The target is a PhoD-like phosphatase metallophosphatase domain-containing protein from Verrucomicrobiota, and the binder is a 65-residue minibinder.

Target sequence: MHERQAIQSWLGENQIEGVVLIGGDIHVSRLLKYDTVKQVGYPLYQFISSPMHGSVIPSLNVPHPALVQSAEEPFIFLKLSIDSTVTPATLRGAWMNRDGETIFTVDTNRHELSRQKHPIQTKD

Starting binder sequence: GRRRNVLVVPVLSDNAPEAVREVRSPEDVRAAAEAAARPREPVRREYILIFEEGGVRIIPLPPPQ

Modelled complex:
Amino acid sequence: MHERQAIQSWLGENQIEGVVLIGGDIHVSRLLKYDTVKQVGYPLYQFISSPMHGSVIPSLNVPHPALVQSAEEPFIFLKLSIDSTVTPATLRGAWMNRDGETIFTVDTNRHELSRQKHPIQTKD
Amino acid sequence: GRRRNVLVVPVLSDNAPEAVREVRSPEDVRAAAEAAARPREPVRREYILIFEEGGVRIIPLPPPQ
């Protein structure tokens, strides 16, 4: 938590756009979308996939205001698909299990991850 | 070892995501964002990310058709 706030402030101070946070090793898979337009200039996504082993800990799947999706399956990996042949460029994250099934996905794009999409200072 | 979150910088209109890698410092993120802002040939890329104890494996896939 404290480290995430430091990253948010840092991204906002340096006007860095197009960033998605990706991590793992918490024994549950999660998709989070943070309300960071004030701090960063756009919503910040966090993709979390569980490690490639069988240890799932459902009690770590606690409620969070930014939580969009979660999964309590073992052996989940993340597939990222990026396409800059279109404008705005697209990013798709897919959480997949070892059987090759997609559990859930998220789609975003370079425009959503920009200050231009989220004009601020008075509202929105 | 102890690994950090992987930061992914999606393509800035015309750029490939060159920052699909482990980032260790704020300067690394800034450098990746500056590199991603440079014009590049449009691409389609796919990656598999596998998070294991202490790290991440980033596996580039052949481009989708």

Everything said here about structure and binding, outcomes included, comes from computational prediction; none of it has been measured.

The first mutant combines N5F, in the loop ahead of the binder's first strand, with R45W, in its third strand. In the N5F + R45W variant, recognition of the target is predicted to be about equal to that of the starting design. N5 only grazes the target's G24, whereas F5 lies against the target's R4 and L21. R45 pairs backbone to backbone with the target's I82; W45 keeps that pairing and adds side-chain contact with I82. Meanwhile the binder's P10 loses its contact with the target's V20, which may offset the new aromatic contacts. The starting design remains the parent sequence.

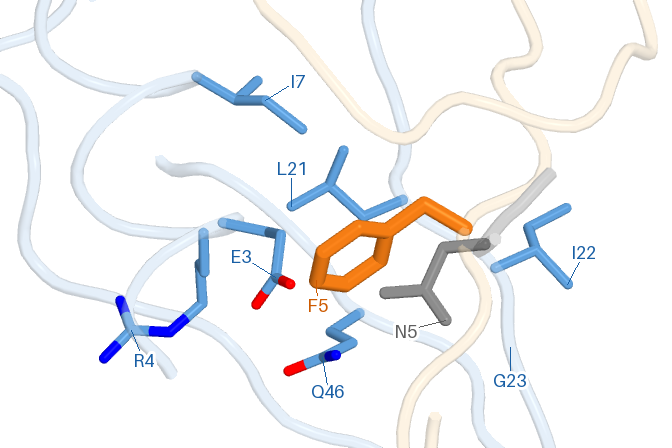
Close-up of N5F, with the old side chain in gray, the new one in orange and target residues, including R4, L21 and G23, in blue. The close-ups each come from a single predicted structure, whose polar contacts are dashed; the description keeps to bonds found in a majority of the models.

The next mutant pairs N15Q, in the loop after the first strand, with A33S, in the helix. The N15Q + A33S variant is predicted to bring no gain and no loss. Neither N15 nor Q15 makes a lasting contact with the target. A33 sits against the target's I16, and S33 keeps only a light touch there, plausibly because a polar hydroxyl suits a greasy isoleucine less well than a methyl group does. Elsewhere, the binder's L12 picks up contact with the target's A89. The parent sequence is unchanged.

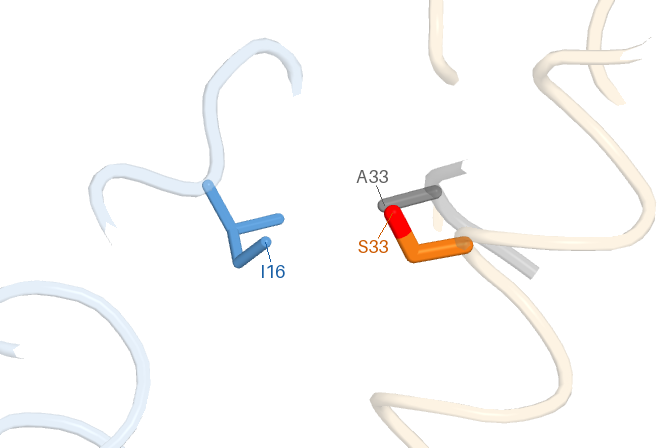
Close-up of A33S, with the target's I16 drawn.

E41K reverses a charge in the loop that leads into the binder's third strand. With E41K in place, the binder appears to match the parent sequence, as far as the predictions can tell. E41 makes only slight contact with the target's S84, and K41 settles against nothing on the target. With so little contact at stake on either side of the substitution, a flat result is unsurprising. The parent sequence carries on as before.

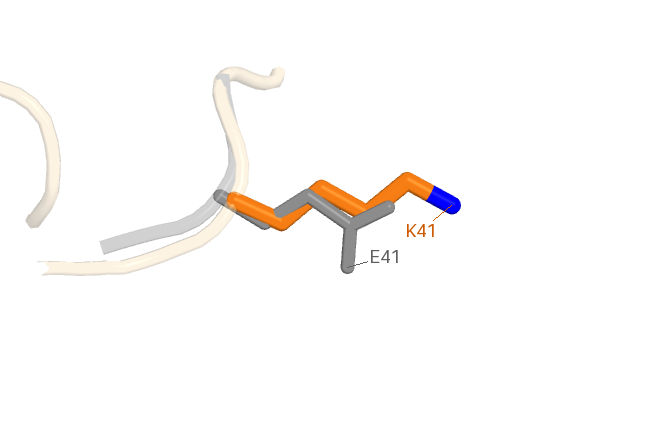
Close-up of E41K, where no target residue is close enough to be drawn.

S13D, in the loop after the first strand, is tested together with R45K, in the third strand. In the S13D + R45K variant, recognition of the target is predicted to be poorer than in the parent sequence. S13 lightly touches the target's S84, A89 and R110, and R45 pairs through its backbone with the target's I82. In the mutant, neither D13 nor K45 can be placed with confidence, so the fate of those contacts is unclear. R45K preserves the positive charge, so charge loss cannot explain the drop at that position, and the pair doesn't reveal which substitution matters more. Neither is kept.

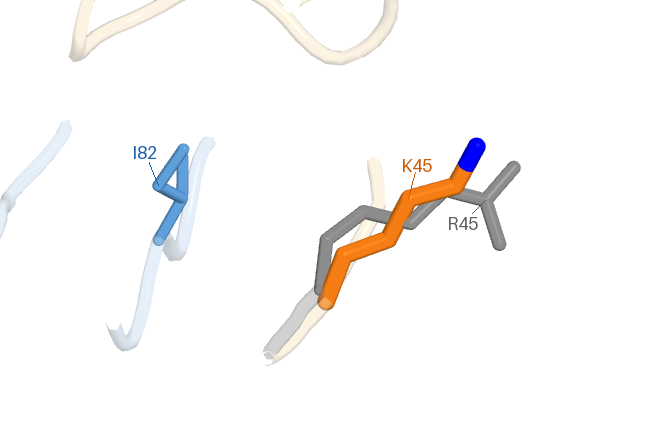
Close-up of R45K, with the target's I82 drawn.

V11T replaces a greasy side chain with a polar one of similar size near the end of the first strand. The V11T variant is predicted to bind about as well as its parent. V11 has no lasting contact with the target at this stage, while T11 grazes the target's E17, G18 and R110. Around it, the binder's V6 gains contact with the target's L21, L7 gains a backbone pairing with I22, and V8 reaches V19, but P10 loses V20. These shifts may cancel out; the contacts alone don't settle it. The parent sequence stays in place.

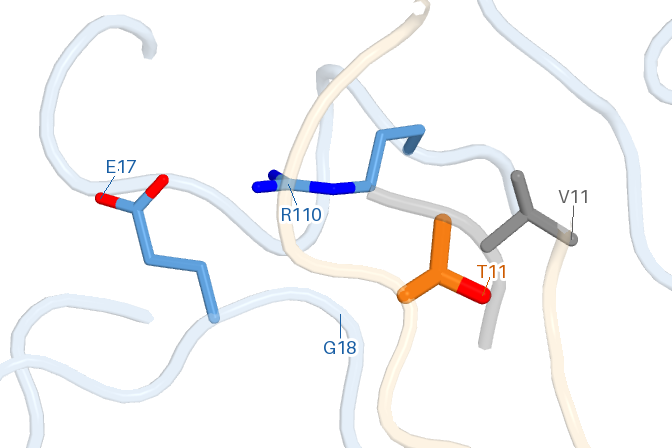
Close-up of V11T, with the old binder laid onto the new pose and the target's E17, G18 and R110 drawn.

R44T removes a long, positively charged side chain at the start of the third strand. With R44T in place, the binder is predicted to underperform the parent sequence. R44 lies against the target's D83, forms a salt bridge with it and hydrogen-bonds to T85. T44 has no reliably predicted position. Threonine carries no charge, so it cannot replace the salt bridge to the aspartate, and this is the likeliest reason for the decline. R44 is retained.

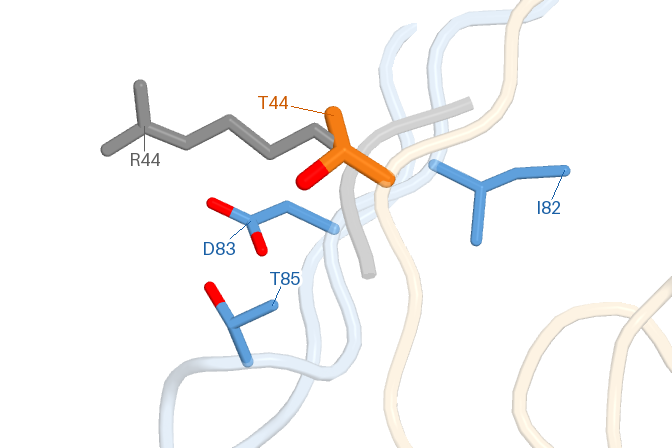
Close-up of R44T, with the target's I82, D83 and T85 drawn.

E53R reverses a charge in the loop just after the third strand. In the E53R variant, recognition of the target is predicted to be improved over the parent sequence. The contact itself looks much the same on paper: both E53 and R53 only skim the target's D25. What changes is the charge. Glutamate places a negative group near a negative aspartate, while arginine offers a positive one, so eased repulsion and some attraction are a reasonable inference, even without a defined salt bridge. E53R is carried forward, and the starting design with this one substitution becomes the parent sequence.

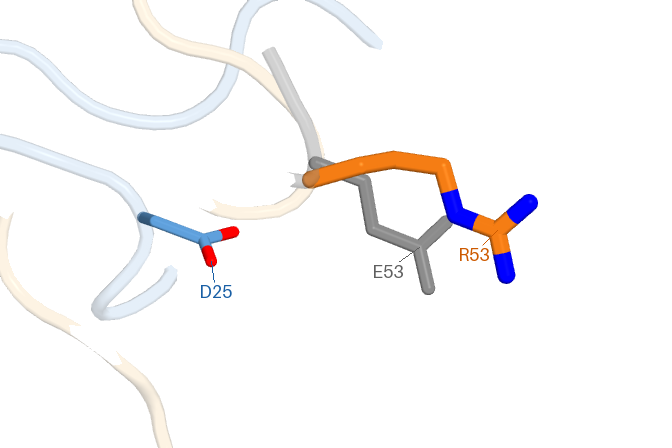
Close-up of E53R, with the target's D25 drawn.

P26F, in the helix, comes with I48W, in the third strand. The P26F + I48W variant is predicted to be neither better nor worse than the new parent. P26 lightly touches the target's A6, I7 and W10, and F26 makes fuller contact with the same three. I48 lies against the target's F77 and K79, and so does W48. The binder's F51 also gains a backbone pairing with the target's M52. The extra aromatic surface is accommodated, yet these contacts don't explain why it brings no predicted benefit. Neither substitution is adopted.

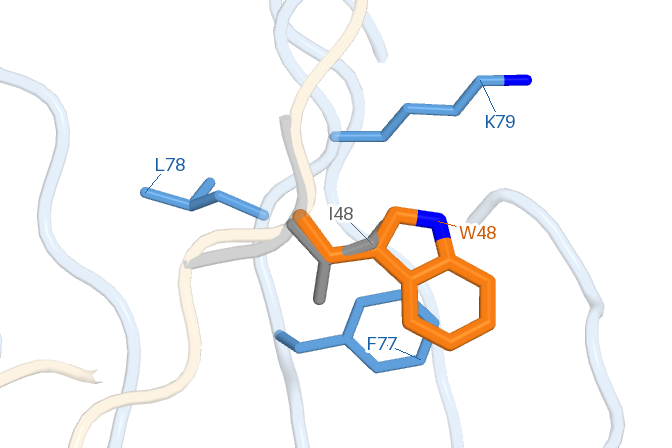
Close-up of I48W, with the target's F77, L78 and K79 drawn.

P10A, in the middle of the first strand, is combined with R24E, in the loop before the helix. With P10A + R24E in place, the binder is predicted to outbind the parent sequence by a wide margin. P10 rests its side chain against the target's V20; A10 instead pairs with V20 backbone to backbone. Proline's ring restricts backbone hydrogen bonding, so its removal plausibly lets the strand pair more fully with the target. The binder's L12 also gains contact with the target's I82 and L113, and P42 with S84. Residue 24 has no lasting target contact before or after, which makes P10A the more visible change, but the two were never separated and the credit stays shared. Both join E53R in the parent sequence.

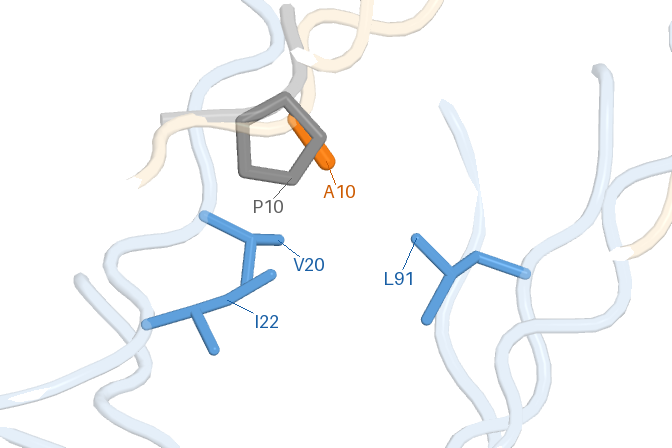
Close-up of P10A, with the target's V20, I22 and L91 drawn.

A16F and P42F put two phenylalanines into separate binder loops. The A16F + P42F variant is predicted to bind the target far worse than the parent. A16 merely brushes the target's S84, and F16 finds no stable partner. P42 sits against S84 and T85, but F42 keeps only T85. The loop around residue 16 also changes its contacts: L12 gives up the target's I82 for A89 and T90, and D14 loses T87. Bulk is a plausible cause, though this pair cannot say at which position. The parent sequence keeps both original residues.

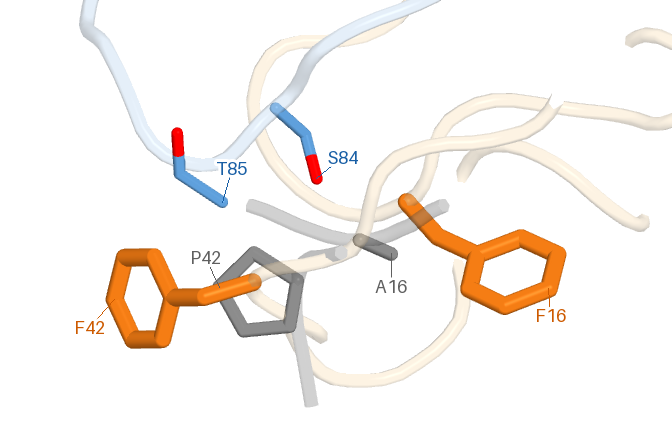
Close-up of P42F and A16F, with the target's S84 and T85 drawn.

A16I tests a branched, greasy side chain at position 16 on its own. With A16I in place, the binder is predicted to fall far below the parent sequence. Direct contact is nearly unchanged, since A16 and I16 both just brush the target's S84. The differences lie nearby: L12 again trades the target's I82 for A89 and T90, and D14 again loses T87, while N5 gains G24. The larger side chain probably disturbs how this loop settles, a reading that also fits the phenylalanine mutant. A16 stays.

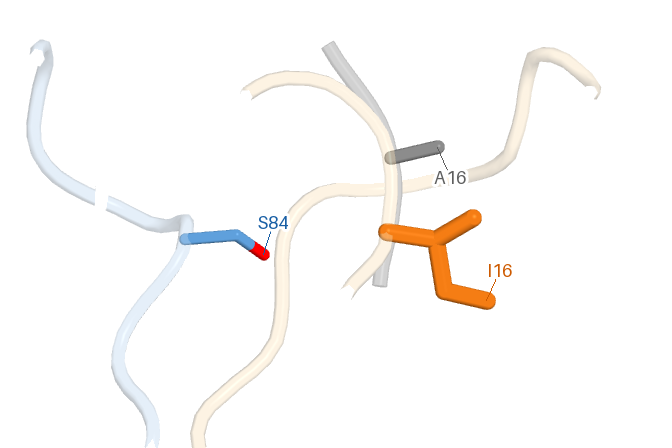
Close-up of A16I, with the target's S84 drawn.

L12R, in the loop after the first strand, is paired with E46D, in the third strand. In the L12R + E46D variant, recognition of the target is predicted to be much poorer than in the parent sequence. L12 is a hub: it lies against the target's I82, L91, N109, R110 and L113, and its backbone bonds with G18 and R110. R12 retains only glancing contact with A89 and R110. Placing a positive charge in a largely greasy site beside the target's own R110 is a likely problem. D46, by contrast, keeps E46's contacts with the target's K79 and S81, including the salt bridge. Backbone pairings at V8 and A10 also disappear. Neither substitution is taken up.

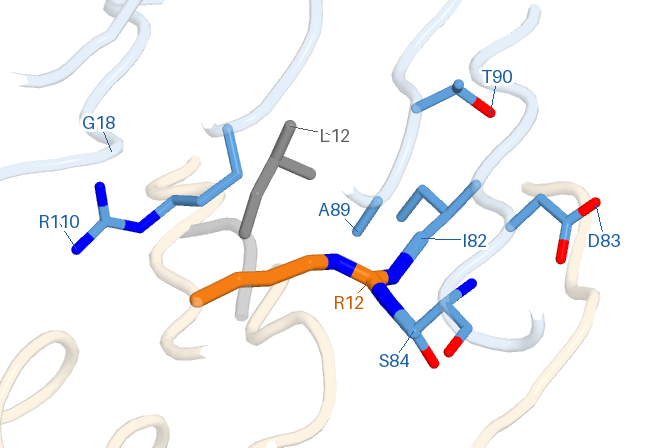
Close-up of L12R, with target residues including G18, I82, A89 and R110 drawn.

P42E places a charged side chain in the loop before the third strand. The P42E variant is predicted to bind the target less well than its parent. P42 rests against the target's S84 and T85, while E42 holds on to T85 alone. Exchanging a compact, nonpolar ring for a flexible, charged chain may cost some of the fit here. P42 is kept.

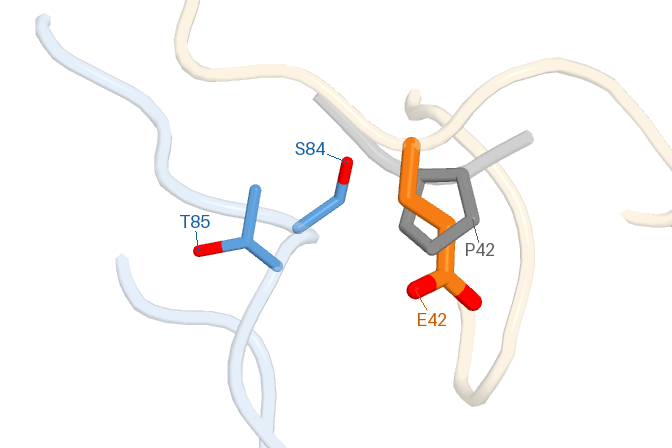
Close-up of P42E, with the target's S84 and T85 drawn.

F51L trims an aromatic side chain at the end of the third strand. With F51L in place, the binder is predicted to perform on a par with the parent sequence. F51 lies against the target's I22 and G23 and pairs through its backbone with M52. L51 keeps the backbone pairing but loses the side-chain contacts, while the binder's V29 gains contact with the target's I7. The retained pairing and the new helix contact may compensate for the smaller side chain. F51 remains in the parent sequence.

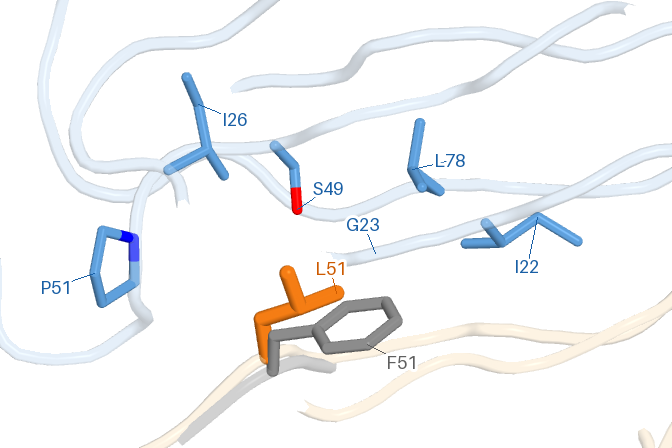
Close-up of F51L, with target residues including I22, G23 and P51 drawn.

V8F, in the first strand, is introduced with L12P, in the loop that follows. In the V8F + L12P variant, recognition of the target is predicted to be far weaker than in the parent sequence. V8 both pairs with and lies against the target's I22; F8 contacts V19 instead. P12 touches the target's I82 and S84 but loses the backbone bonds to G18 and R110 and the contacts with L91, N109 and L113. A10 also loses its pairing with V20. Proline's limited capacity for backbone hydrogen bonding fits this picture, though V8F may share the blame. The parent sequence is unaltered.

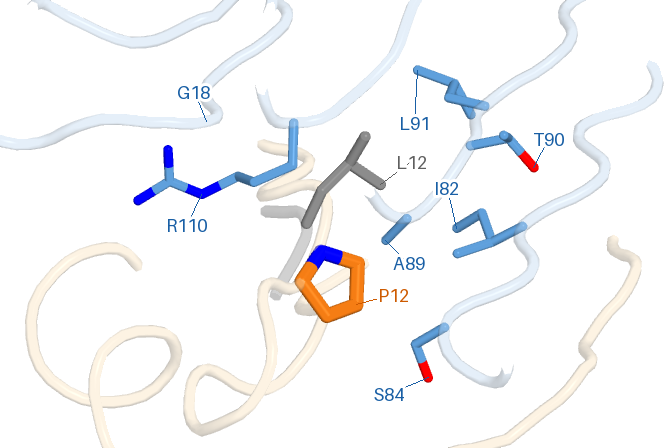
Close-up of L12P, with target residues including G18, I82, S84 and R110 drawn.

V11L lengthens a greasy side chain near the end of the first strand. The V11L variant is predicted to be a weaker binder than its parent. V11 and L11 both sit against the target's V19, so the direct contact survives. The recorded loss is next door, where L12 no longer reaches the target's L113. The added length may disturb its neighbor, but that is a tentative reading. V11 is retained.

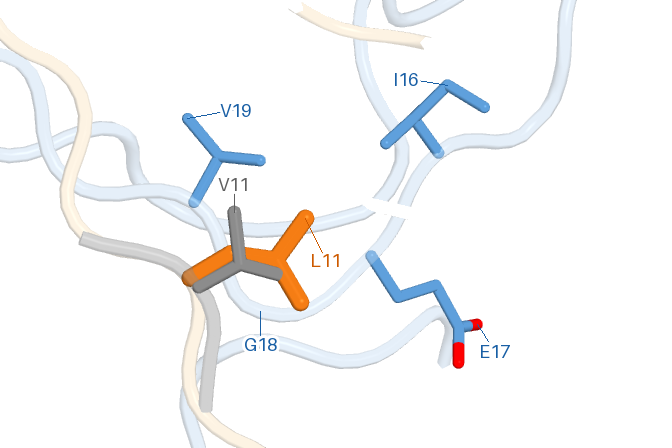
Close-up of V11L, with the target's I16, E17, G18 and V19 drawn.

L12M, a swap of one flexible greasy side chain for another, is combined with R45W in the third strand. With L12M + R45W in place, the binder is predicted to do far worse than the parent sequence. M12 keeps the backbone bonds to the target's G18 and R110 and the contacts with L91, N109, R110 and L113, but exchanges I82 for A89 and T90. W45 keeps its backbone pairing with I82. Elsewhere, D14 loses T87 and P42 loses S84, while R44 gains a salt bridge with D83. The altered fit around residue 12 is one possible cause, but so modest a change in contacts doesn't fully explain so large a drop. Neither substitution is kept.

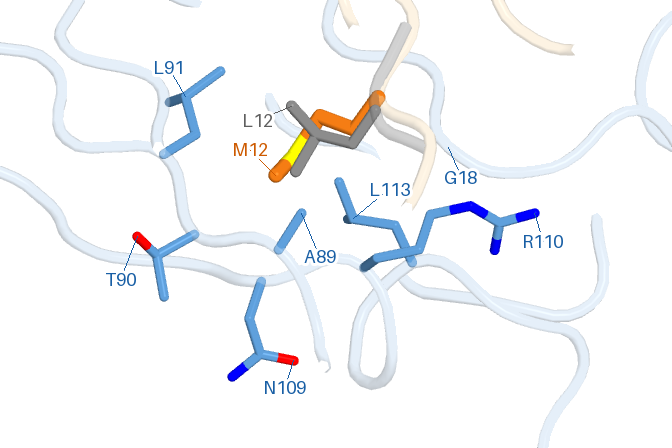
Close-up of L12M, with target residues including G18, T90, R110 and L113 drawn.

P17V, in the loop after the first strand, joins E52N, at the end of the third. In the P17V + E52N variant, recognition of the target is predicted to be poorer than in the parent sequence. P17 and V17 both graze the target's S84. E52 lightly touches M52, while N52 lightly touches P51 and H53. The clearer losses are elsewhere: D14 from T87, P42 from S84 and Y47 from I82. R44 gains a salt bridge with D83, which evidently isn't enough to compensate in the prediction. The contacts don't show which substitution is responsible, and both are left out.

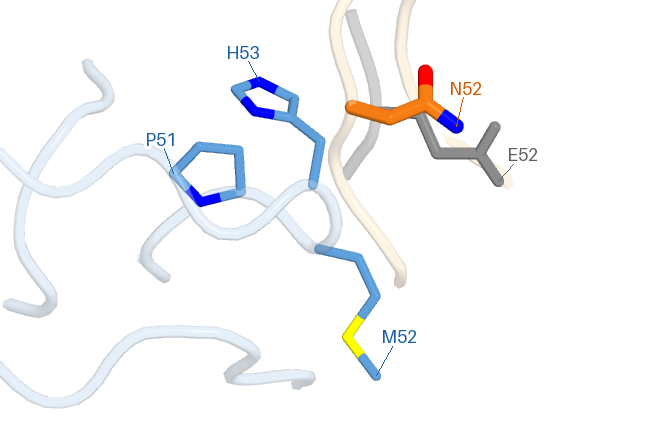
Close-up of E52N, with the target's P51, M52 and H53 drawn.

The overall best design is therefore the starting sequence with P10A, R24E and E53R, predicted to bind far better than the original.

Final binder sequence: GRRRNVLVVAVLSDNAPEAVREVESPEDVRAAAEAAARPREPVRREYILIFERGGVRIIPLPPPQ

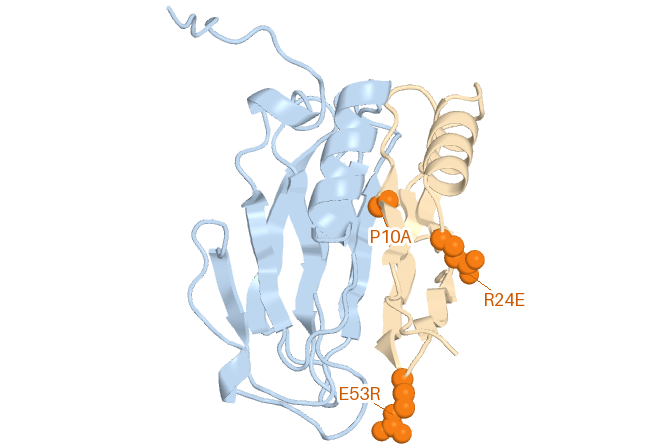
The whole final complex, with the target in pale blue, the binder in pale orange and the side chains that differ from the start shown as orange spheres.

What the predictions favor on this target is a binder that lines its strands up with the target's own and closes the edges with well-matched side chains. The binder's first strand pairs with the target around V20 and I22, and its third strand runs along L78, L80, I82 and S84. At position 10, a small residue that permits backbone pairing looks preferable to proline, with the caveat that P10A arrived alongside R24E.

L12 appears to be the most sensitive position. It calls for a greasy side chain that reaches the target's I82, L91 and L113, and a backbone free to bond with G18 and R110. Arginine, proline and methionine all coincide with large predicted losses, although each came with a second substitution. Nearby, A16 should stay small: isoleucine alone is predicted to be very costly, and phenylalanine, tested in a pair, points the same way. V11 is best left short, since leucine is predicted to hurt, while threonine was neutral in an earlier parent. P42 suits its place against S84 and T85 better than glutamate, and probably better than phenylalanine.

Charge should complement the target. R44 faces D83, and losing its positive charge is predicted to weaken binding, though stronger contact there doesn't rescue other faults. A positive residue at 53 is favored near D25. E46 answers K79, and aspartate preserves those contacts, but its effect was never isolated.

Some positions look forgiving. F51 tolerates leucine, E41 tolerates lysine, and larger aromatics at 26 and 48 are accommodated together without predicted gain. The main things to avoid are bulk in the loop around residue 16, a charge or proline at position 12, and the assumption that more contact surface alone means better predicted binding.